Student: The target is a CdiI immunity protein domain-containing protein from Enterobacterales.

Target sequence: MKTNYCILGNNYHIENVENIYDEISALDFNKTELEEVTRLDEDLFQLALNDGVVVDIGWYPSFEEGGEFIIQMIQNSDWDHPIIKISSGWDKNELIEKLNIVLEQLPFCLKS

Starting nanobody: EVQLLESGGGEVQPGGSLRLSCAASGFTFSDYKMSWYRQAPGKQREWVSTINTGGATKYAESVKGRFTISRDNAKNTLYLQMSSLRAEDTAVYYCAAIPSFRALYRLGLPDRPVYWGQGTLVTVKP

Co-folded model of the target and the binder:
């Protein structure tokens, strides 16, 4: 039923969402990686659609500075063969840009 | 039914070592982040350490460098190797399971413990 989502300060219209988990919008990008390091886990963001598509974001290597966000599009729980796998450094604007690249592949996702 | 069963607690002298174990059953262990918490008498339960599904670890500042968390997914077992023990480490230690988003994306559960063990007492003698 819900189709409007706020992610990293941007509004999206996304249809067919089964579930969303968003800890990435709570990160303080004005802090250093080290200052946020205990939050930088593999489970930061997941958007799951009813058709088995998942958009996932985690930080790797987890709990360490010098890592990166990995943004993945997965189908049917096949984490070994993501449809898309791209990375972002510790920068909010870069993360938004990279997430948008992945979200644009969804058939019913519109930026507002 | 989910079970988390801690063992390995006991009395130890300051500077000593103990290894705690937590045997898990009733859920897919490899899909959960695992944590240790502890509660000293009269105090609130506090987080000690977490190991995620990929094996990455983090520690509370008070135990960093002295405690090592590890897991054996083949044995469904979580461990805490404690060394250089101090009187302030005296507490009941609890094993906790935290759903990973991969395992529970359908449920929308928060990133917090959902299963707890009964605890094992560690006493560091003065």
């Amino acid at each position: 039923m819900k189709t409007n989502y706020c992610i990293l300060g941007n509004n999206y219209h996304i249809e067919n969402v089964e579930n969303i988990y968003d800890e990435i919008s709570a990160l303080d990008f004005n802090k250093t990686e080290l200052e946020e390091v205990t939050r930088l886990d593999e489970d930061l963001f997941q958007l799951a659609l009813n058709d088995g598509v998942v958009v996932d974001i985690g930080w790797y290597p987890s709990f360490e500075e010098g890592g990166e966000f990995i943004i993945q599009m997965i189908q049917n729980s096949d984490w070994d063969h993501p449809i898309i796998k791209i990375s972002s450094g510790w920068d909010k604007n870069e993360l938004i840009e990279k997430l948008n690249i992945v979200l644009e592949q969804l058939p019913f996702c519109l930026k507002s | 039914e989910v079970q988390l069963l801690e063992s390995g607690g006991g009395e130890v002298q300051p500077g000593g070592s103990l290894r705690l174990s937590c045997a898990a059953s009733g859920f897919t262990f490899s899909d959960y982040k695992m944590s240790w918490y502890r509660q000293a008498p009269g105090k609130q339960r506090e987080w000690v350490s977490t190991i995620n599904t990929g094996g990455a670890t983090k520690y509370a500042e008070s135990v960093k460098g002295r405690f090592t968390i590890s897991r054996d997914n083949a044995k469904n077992t979580l461990y805490l190797q404690m060394s250089s023990l101090r009187a302030e480490d005296t507490a009941v230690y609890y094993c906790a399971a935290i759903p990973s988003f991969r395992a529970l994306y359908r449920l929308g559960l928060p990133d917090r413990p959902v299963y707890w063990g009964q605890g094992t007492l560690v006493t560091v003698k003065p």

Tutor: Every structure and outcome here is a computed prediction, with nothing measured in a lab.

Student: Numbering sequentially along each chain, would binding stay the same with arginine in place of the binder's Lys58 and serine in place of Gly108?

Tutor: No, it is predicted to decrease. Lys58 hydrogen-bonds to the target's Thr38 backbone and rests against Thr38 and Phe63, while Gly108 only grazes target Asn19. The candidate has no reliable pose to explain the loss, and the starting design remains our reference.

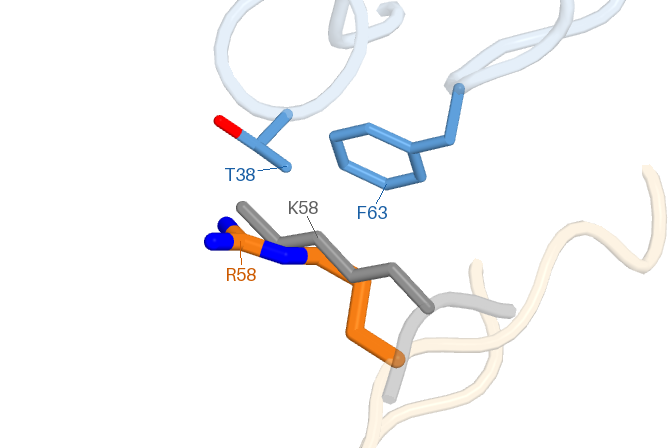
Arginine in place of Lys58 near target Thr38 and Phe63, with the old side chain gray, the new one orange and target residues blue. Dashes in these pictures mark polar contacts in a single prediction; the description keeps to bonds found in a majority of the models.

Student: With tyrosine in place of Lys33, arginine in place of Ser100 and aspartate in place of Leu107, is binding more or less avid?

Tutor: Far less avid, by prediction. Lys33 forms a salt bridge with target Asp41, whereas the other two hardly reach the target. Losing that charge pair is a plausible cause, though the new pose is uncertain.

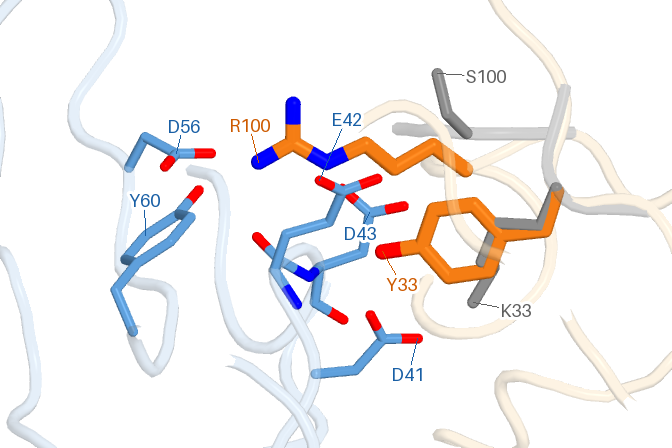
Arginine at 100 and tyrosine at 33, overlaid on the reference pose near target Asp41, Glu42 and Asp43.

Student: Is a candidate with alanine in place of Lys33, arginine in place of Asn52 and leucine in place of Phe101 predicted to bind better?

Tutor: No, far worse, with no dependable pose. It gives up both the lysine that pairs with target Asp41 and the asparagine that hydrogen-bonds to target Asp41 and Ser62. Either loss could matter.

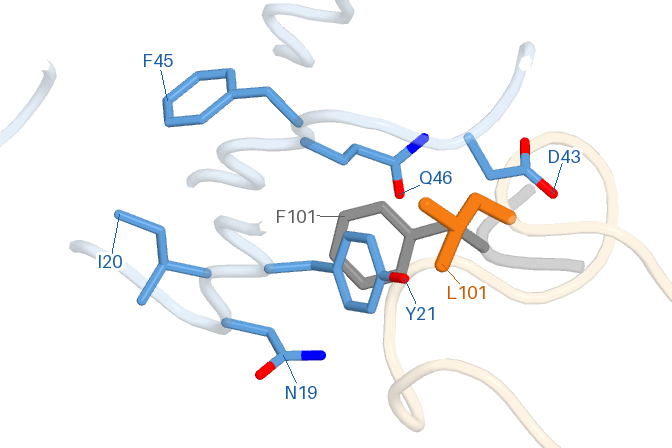
Leucine in place of Phe101 near target Tyr21, Asp43 and Gln46.

Student: Would binding hold steady with leucine in place of Phe101, serine in place of Arg102 and phenylalanine in place of Tyr105?

Tutor: No, it is expected to fall. Arg102 lies against target Trp79, which serine may be too short to reach. Without a trustworthy pose, that remains a guess.

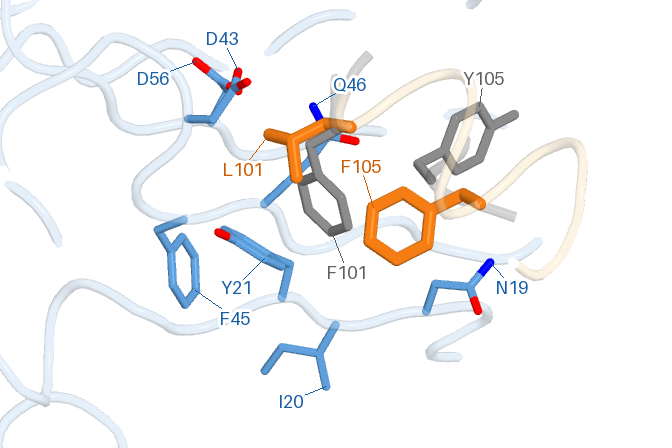
Leucine at 101 and phenylalanine at 105 near target Asn19, Tyr21 and Gln46.

Student: Does leucine in place of Lys33, with glutamate in place of Gly108, tighten or loosen binding?

Tutor: Predicted binding is far looser, and the pose is unresolved. Removing the partner of target Asp41 while adding negative charge probably suits this acidic surface poorly.

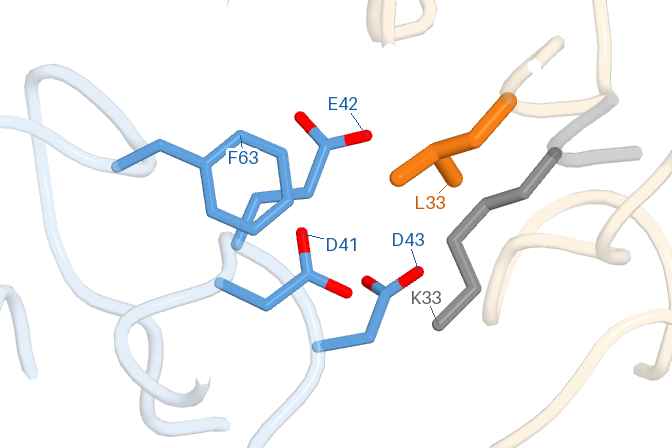
Leucine in place of Lys33 near target Asp41, Glu42 and Asp43.

Student: Do serine in place of Gly54 and leucine in place of Phe101 make a better binder?

Tutor: Yes, predicted better, and this becomes the reference. Ser54 offers a side-chain hydrogen bond to target Glu42, where glycine uses its backbone, although Asn52 and Thr53 each lose a contact there. Leu101 keeps phenylalanine's contacts with target Tyr21, Asp43 and Gln46, so the ring seems dispensable. The earlier losses involving Leu101 may therefore stem from the accompanying replacements.

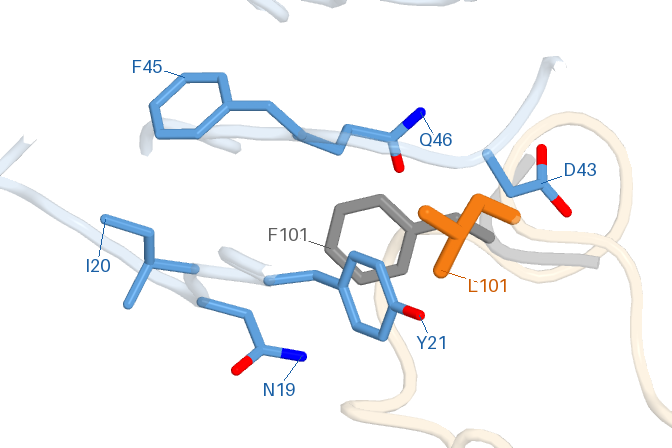
Leucine in place of Phe101 beside target Tyr21, Asp43 and Gln46.

Student: Would binding remain the same with leucine in place of Ser54 and serine in place of Tyr105?

Tutor: Yes, about the same in the prediction, so the reference stands. There, Tyr105 touches target Gln46 and Val54 and hydrogen-bonds to Ser77, most of which serine loses. Leu54 trades the bond to target Glu42 for contact with Tyr60, while Asn52 and Thr53 regain their Glu42 contacts. Gains and losses may cancel.

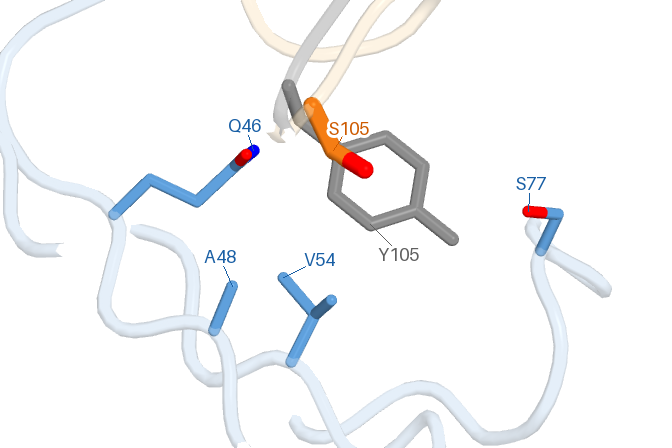
Serine in place of Tyr105 near target Gln46, Val54 and Ser77.

Student: After tyrosine in place of Asn52 and leucine in place of Tyr105, does it bind more or less avidly?

Tutor: Far less avidly, as modelled, with no convincing pose. Tyrosine may be too bulky for asparagine's spot by target Asp41 and Ser62, and leucine's side chain cannot hydrogen-bond to target Ser77.

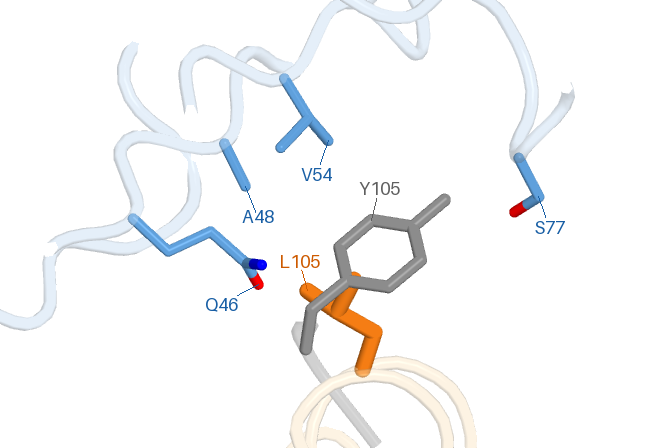
Leucine in place of Tyr105, overlaid on the reference pose near target Val54 and Ser77.

Student: Is binding predicted to be better with glutamate in place of Ile98, leucine in place of Pro110 and lysine in place of Val114?

Tutor: Yes, and all three carry forward. The pose shifts, and Leu110 meets target Asn19, where proline has no lasting contact. Arg112 takes over from Asp111 against target Tyr21, and Leu101 adds contact with target Phe45 and a backbone hydrogen bond to Gln46. Positions 98 and 114 make no stable contact but could contribute indirectly.

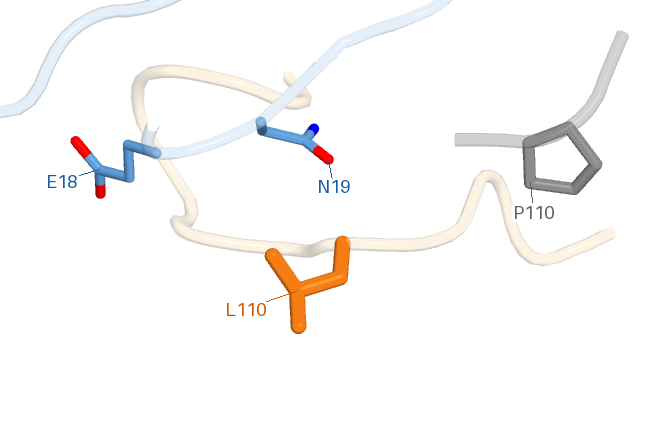
Leucine in place of Pro110 near target Glu18 and Asn19, with the old binder overlaid on the new pose.

Student: Would asparagine in place of Ser54 and tryptophan in place of Thr57 leave binding unchanged?

Tutor: No, computed binding decreases. Asn54 still bonds to target Glu42, and Trp57, like threonine, only brushes target Phe63. Asn52 loses its contact with Phe63, but others appear elsewhere, so the contacts give no clear explanation.

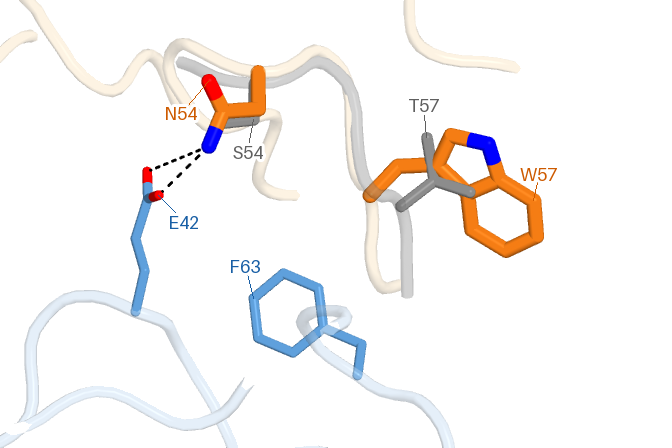
Asparagine at 54 and tryptophan at 57 near target Glu42 and Phe63.

Student: Is binding stronger or weaker with threonine in place of Asn52, isoleucine in place of Leu104 and lysine in place of Arg112?

Tutor: Weaker, the prediction suggests. Thr52 lacks the hydrogen bond to target Asp41. Lys112 keeps arginine's salt bridge to target Asp43 but loses its bond and packing with Tyr21, so charge alone may not suffice. Position 104 is peripheral either way.

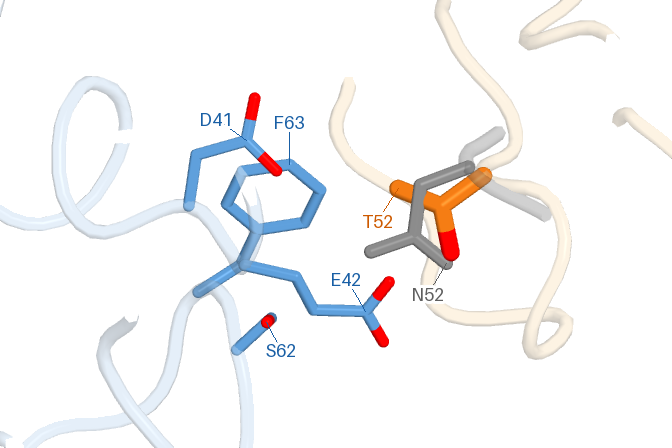
Threonine in place of Asn52 near target Asp41, Ser62 and Phe63.

Student: Is the candidate with tyrosine in place of Thr53 and asparagine in place of Arg112 the better binder?

Tutor: No, predicted far worse. Tyr53 still engages target Glu42, but short, neutral Asn112 loses the salt bridge to target Asp43 and scarcely reaches Tyr21. That looks the likelier cause.

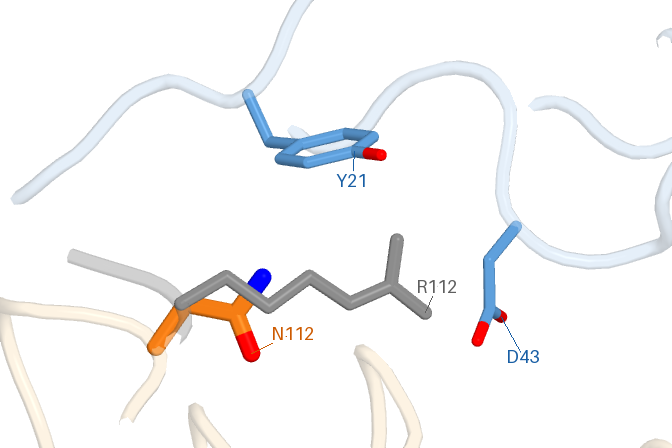
Asparagine in place of Arg112 near target Tyr21 and Asp43.

Student: If lysine in place of Asn52 and leucine in place of Arg102 were the only differences, would binding stay level?

Tutor: No, it is predicted to drop sharply. The replacements disturb the residues that meet target Asp41, Phe63 and Trp79. No reliable pose emerges, but adding lysine near the acidic patch is apparently not enough.

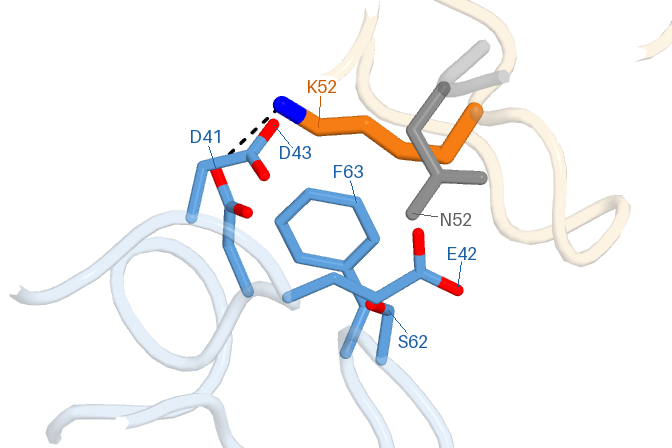
Lysine in place of Asn52 near target Asp41, Glu42 and Phe63.

Student: With isoleucine in place of Glu98 and leucine in place of Pro99, is binding more or less avid?

Tutor: More avid, by prediction, making this the reference. Neither position holds the target directly, yet Tyr105 gains hydrogen bonds to the backbone of target Gly52, Asn76 and Ser77, while a few packing contacts go. Removing proline's constraint may let the CDR3 loop settle differently, though restoring Ile98 could also matter.

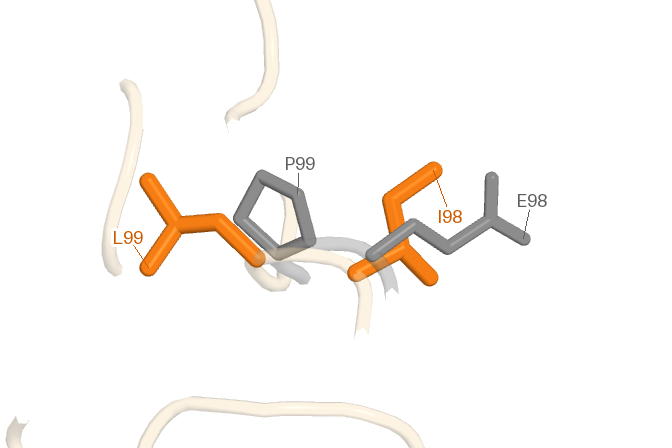
Leucine at 99 and isoleucine at 98, with no target residue close enough to draw.

Student: Do serine in place of Ala56, tyrosine in place of Leu110 and isoleucine in place of Arg112 give a better binder?

Tutor: No, predicted worse. Tyr110 adds a hydrogen bond to target Glu18, but Ser56 loses contact with target Ser62, and Ile112 loses the polar links to target Tyr21 and Asp43. The losses seem to outweigh the gains.

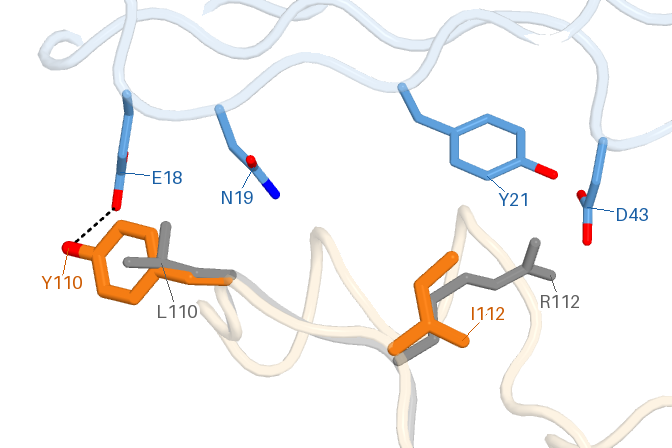
Tyrosine at 110 and isoleucine at 112 near target Glu18, Asn19, Tyr21 and Asp43.

Student: Would binding be the same with isoleucine in place of Thr57 and tyrosine in place of Lys58?

Tutor: No, a large decrease is predicted. Ile57 has no lasting contact, and Tyr58 keeps target Phe63 but loses lysine's hold on Thr38. Tyr105 also loses target Asn76 and Ser77 as backbone partners, so the disturbance appears to spread.

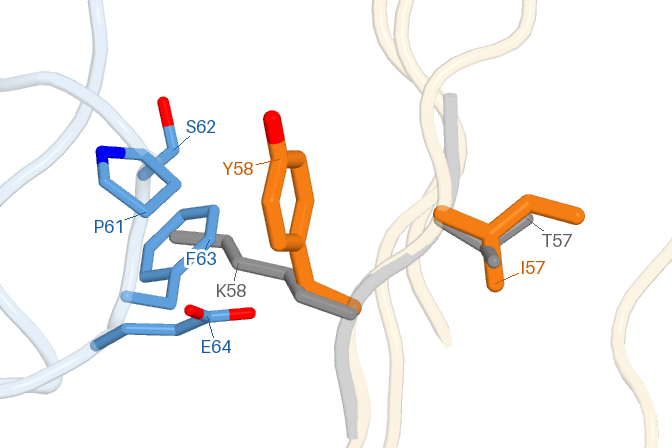
Tyrosine at 58 and isoleucine at 57 near target Ser62 and Phe63, with the old binder overlaid on the new pose.

Student: Does binding strengthen or weaken with phenylalanine in place of Tyr105, asparagine in place of Arg106 and tyrosine in place of Arg112?

Tutor: Modelled binding weakens greatly. Phe105 still nestles against the target but has no hydroxyl to bond to its backbone, and Tyr112 forfeits the salt bridge to target Asp43. A new bond from Asn106 to target Ser77 apparently cannot compensate.

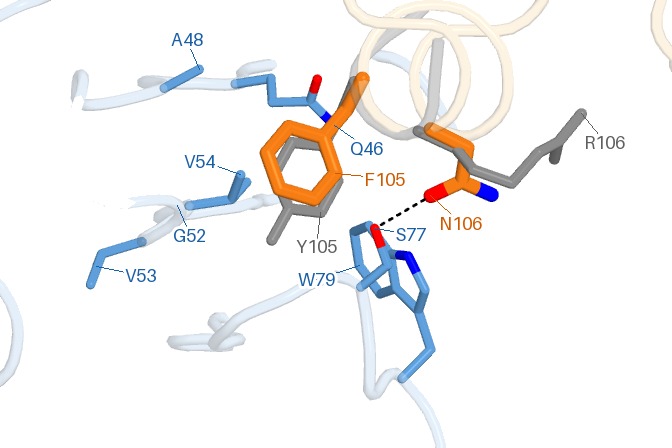
Phenylalanine at 105 and asparagine at 106 near target Gly52, Val54 and Ser77.

Student: Is a candidate with tyrosine in place of Asn52, arginine in place of Ser54 and asparagine in place of Leu101 predicted to bind better?

Tutor: No, far worse, and its placement is uncertain. Two large side chains may crowd the hydrogen-bonding site around target Asp41 and Glu42, while polar asparagine probably fits against target Tyr21 less well than leucine.

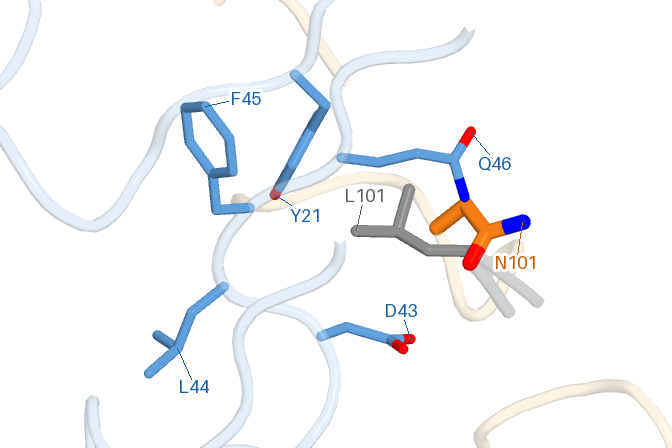
Asparagine in place of Leu101, overlaid on the reference pose near target Tyr21, Asp43 and Gln46.

Student: Would leucine in place of Lys58 and isoleucine in place of Tyr105 leave binding as it is?

Tutor: No, it is expected to fall steeply. Leu58 still touches target Thr38 and Phe63, and Ile105 touches target Gln46 and Val54, but both lose their hydrogen bonds to the target's backbone. Ala56 also loses its contacts. Nonpolar packing alone seems insufficient.

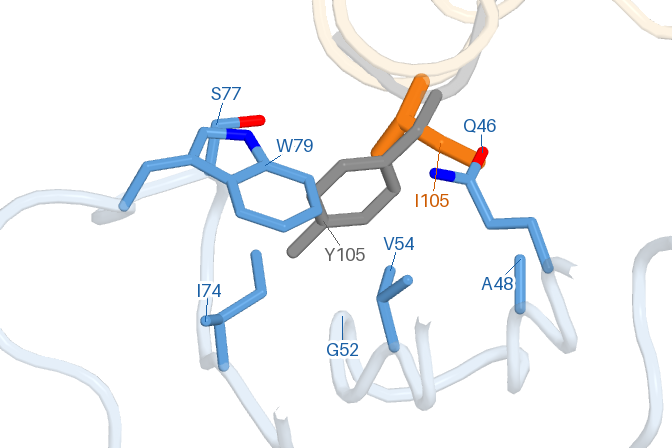
Isoleucine in place of Tyr105 near target Gln46, Val54, Ser77 and Trp79.

Student: Which design is best overall?

Tutor: The current reference, predicted to bind far better than the start, with a confidently modelled interface. It carries Ser54, Leu99, Leu101, Leu110 and Lys114.

Final sequence: EVQLLESGGGEVQPGGSLRLSCAASGFTFSDYKMSWYRQAPGKQREWVSTINTSGATKYAESVKGRFTISRDNAKNTLYLQMSSLRAEDTAVYYCAAILSLRALYRLGLLDRPKYWGQGTLVTVKP

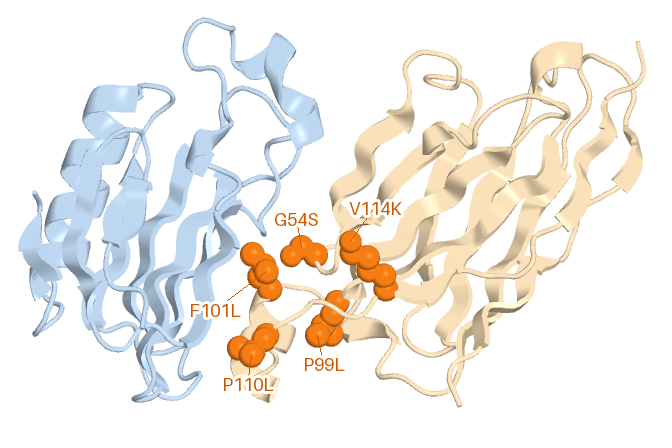
The final complex, with the target pale blue, the binder pale orange and side chains that differ from the start as orange spheres.

Student: What does this target want from a binder?

Tutor: The predictions favor precisely placed positive charges: Lys33 for target Asp41, and Arg112 for target Asp43 and Tyr21. They favor compact polar residues, Asn52, Thr53 and Ser54, around target Asp41, Glu42 and Ser62, and side chains that both pack and hydrogen-bond to the target's backbone, Lys58 and Tyr105. Further packing comes from Leu101 against target Tyr21 and Gln46, Leu110 against target Glu18 and Asn19, Ala56 against target Phe63, and Arg102 against target Trp79.

They disfavor removing the charge at 33, replacing Asn52, Lys58 or Arg112, and losing Tyr105's hydroxyl once it reaches the target's backbone. Every candidate combines replacements, so each single-position preference remains an inference.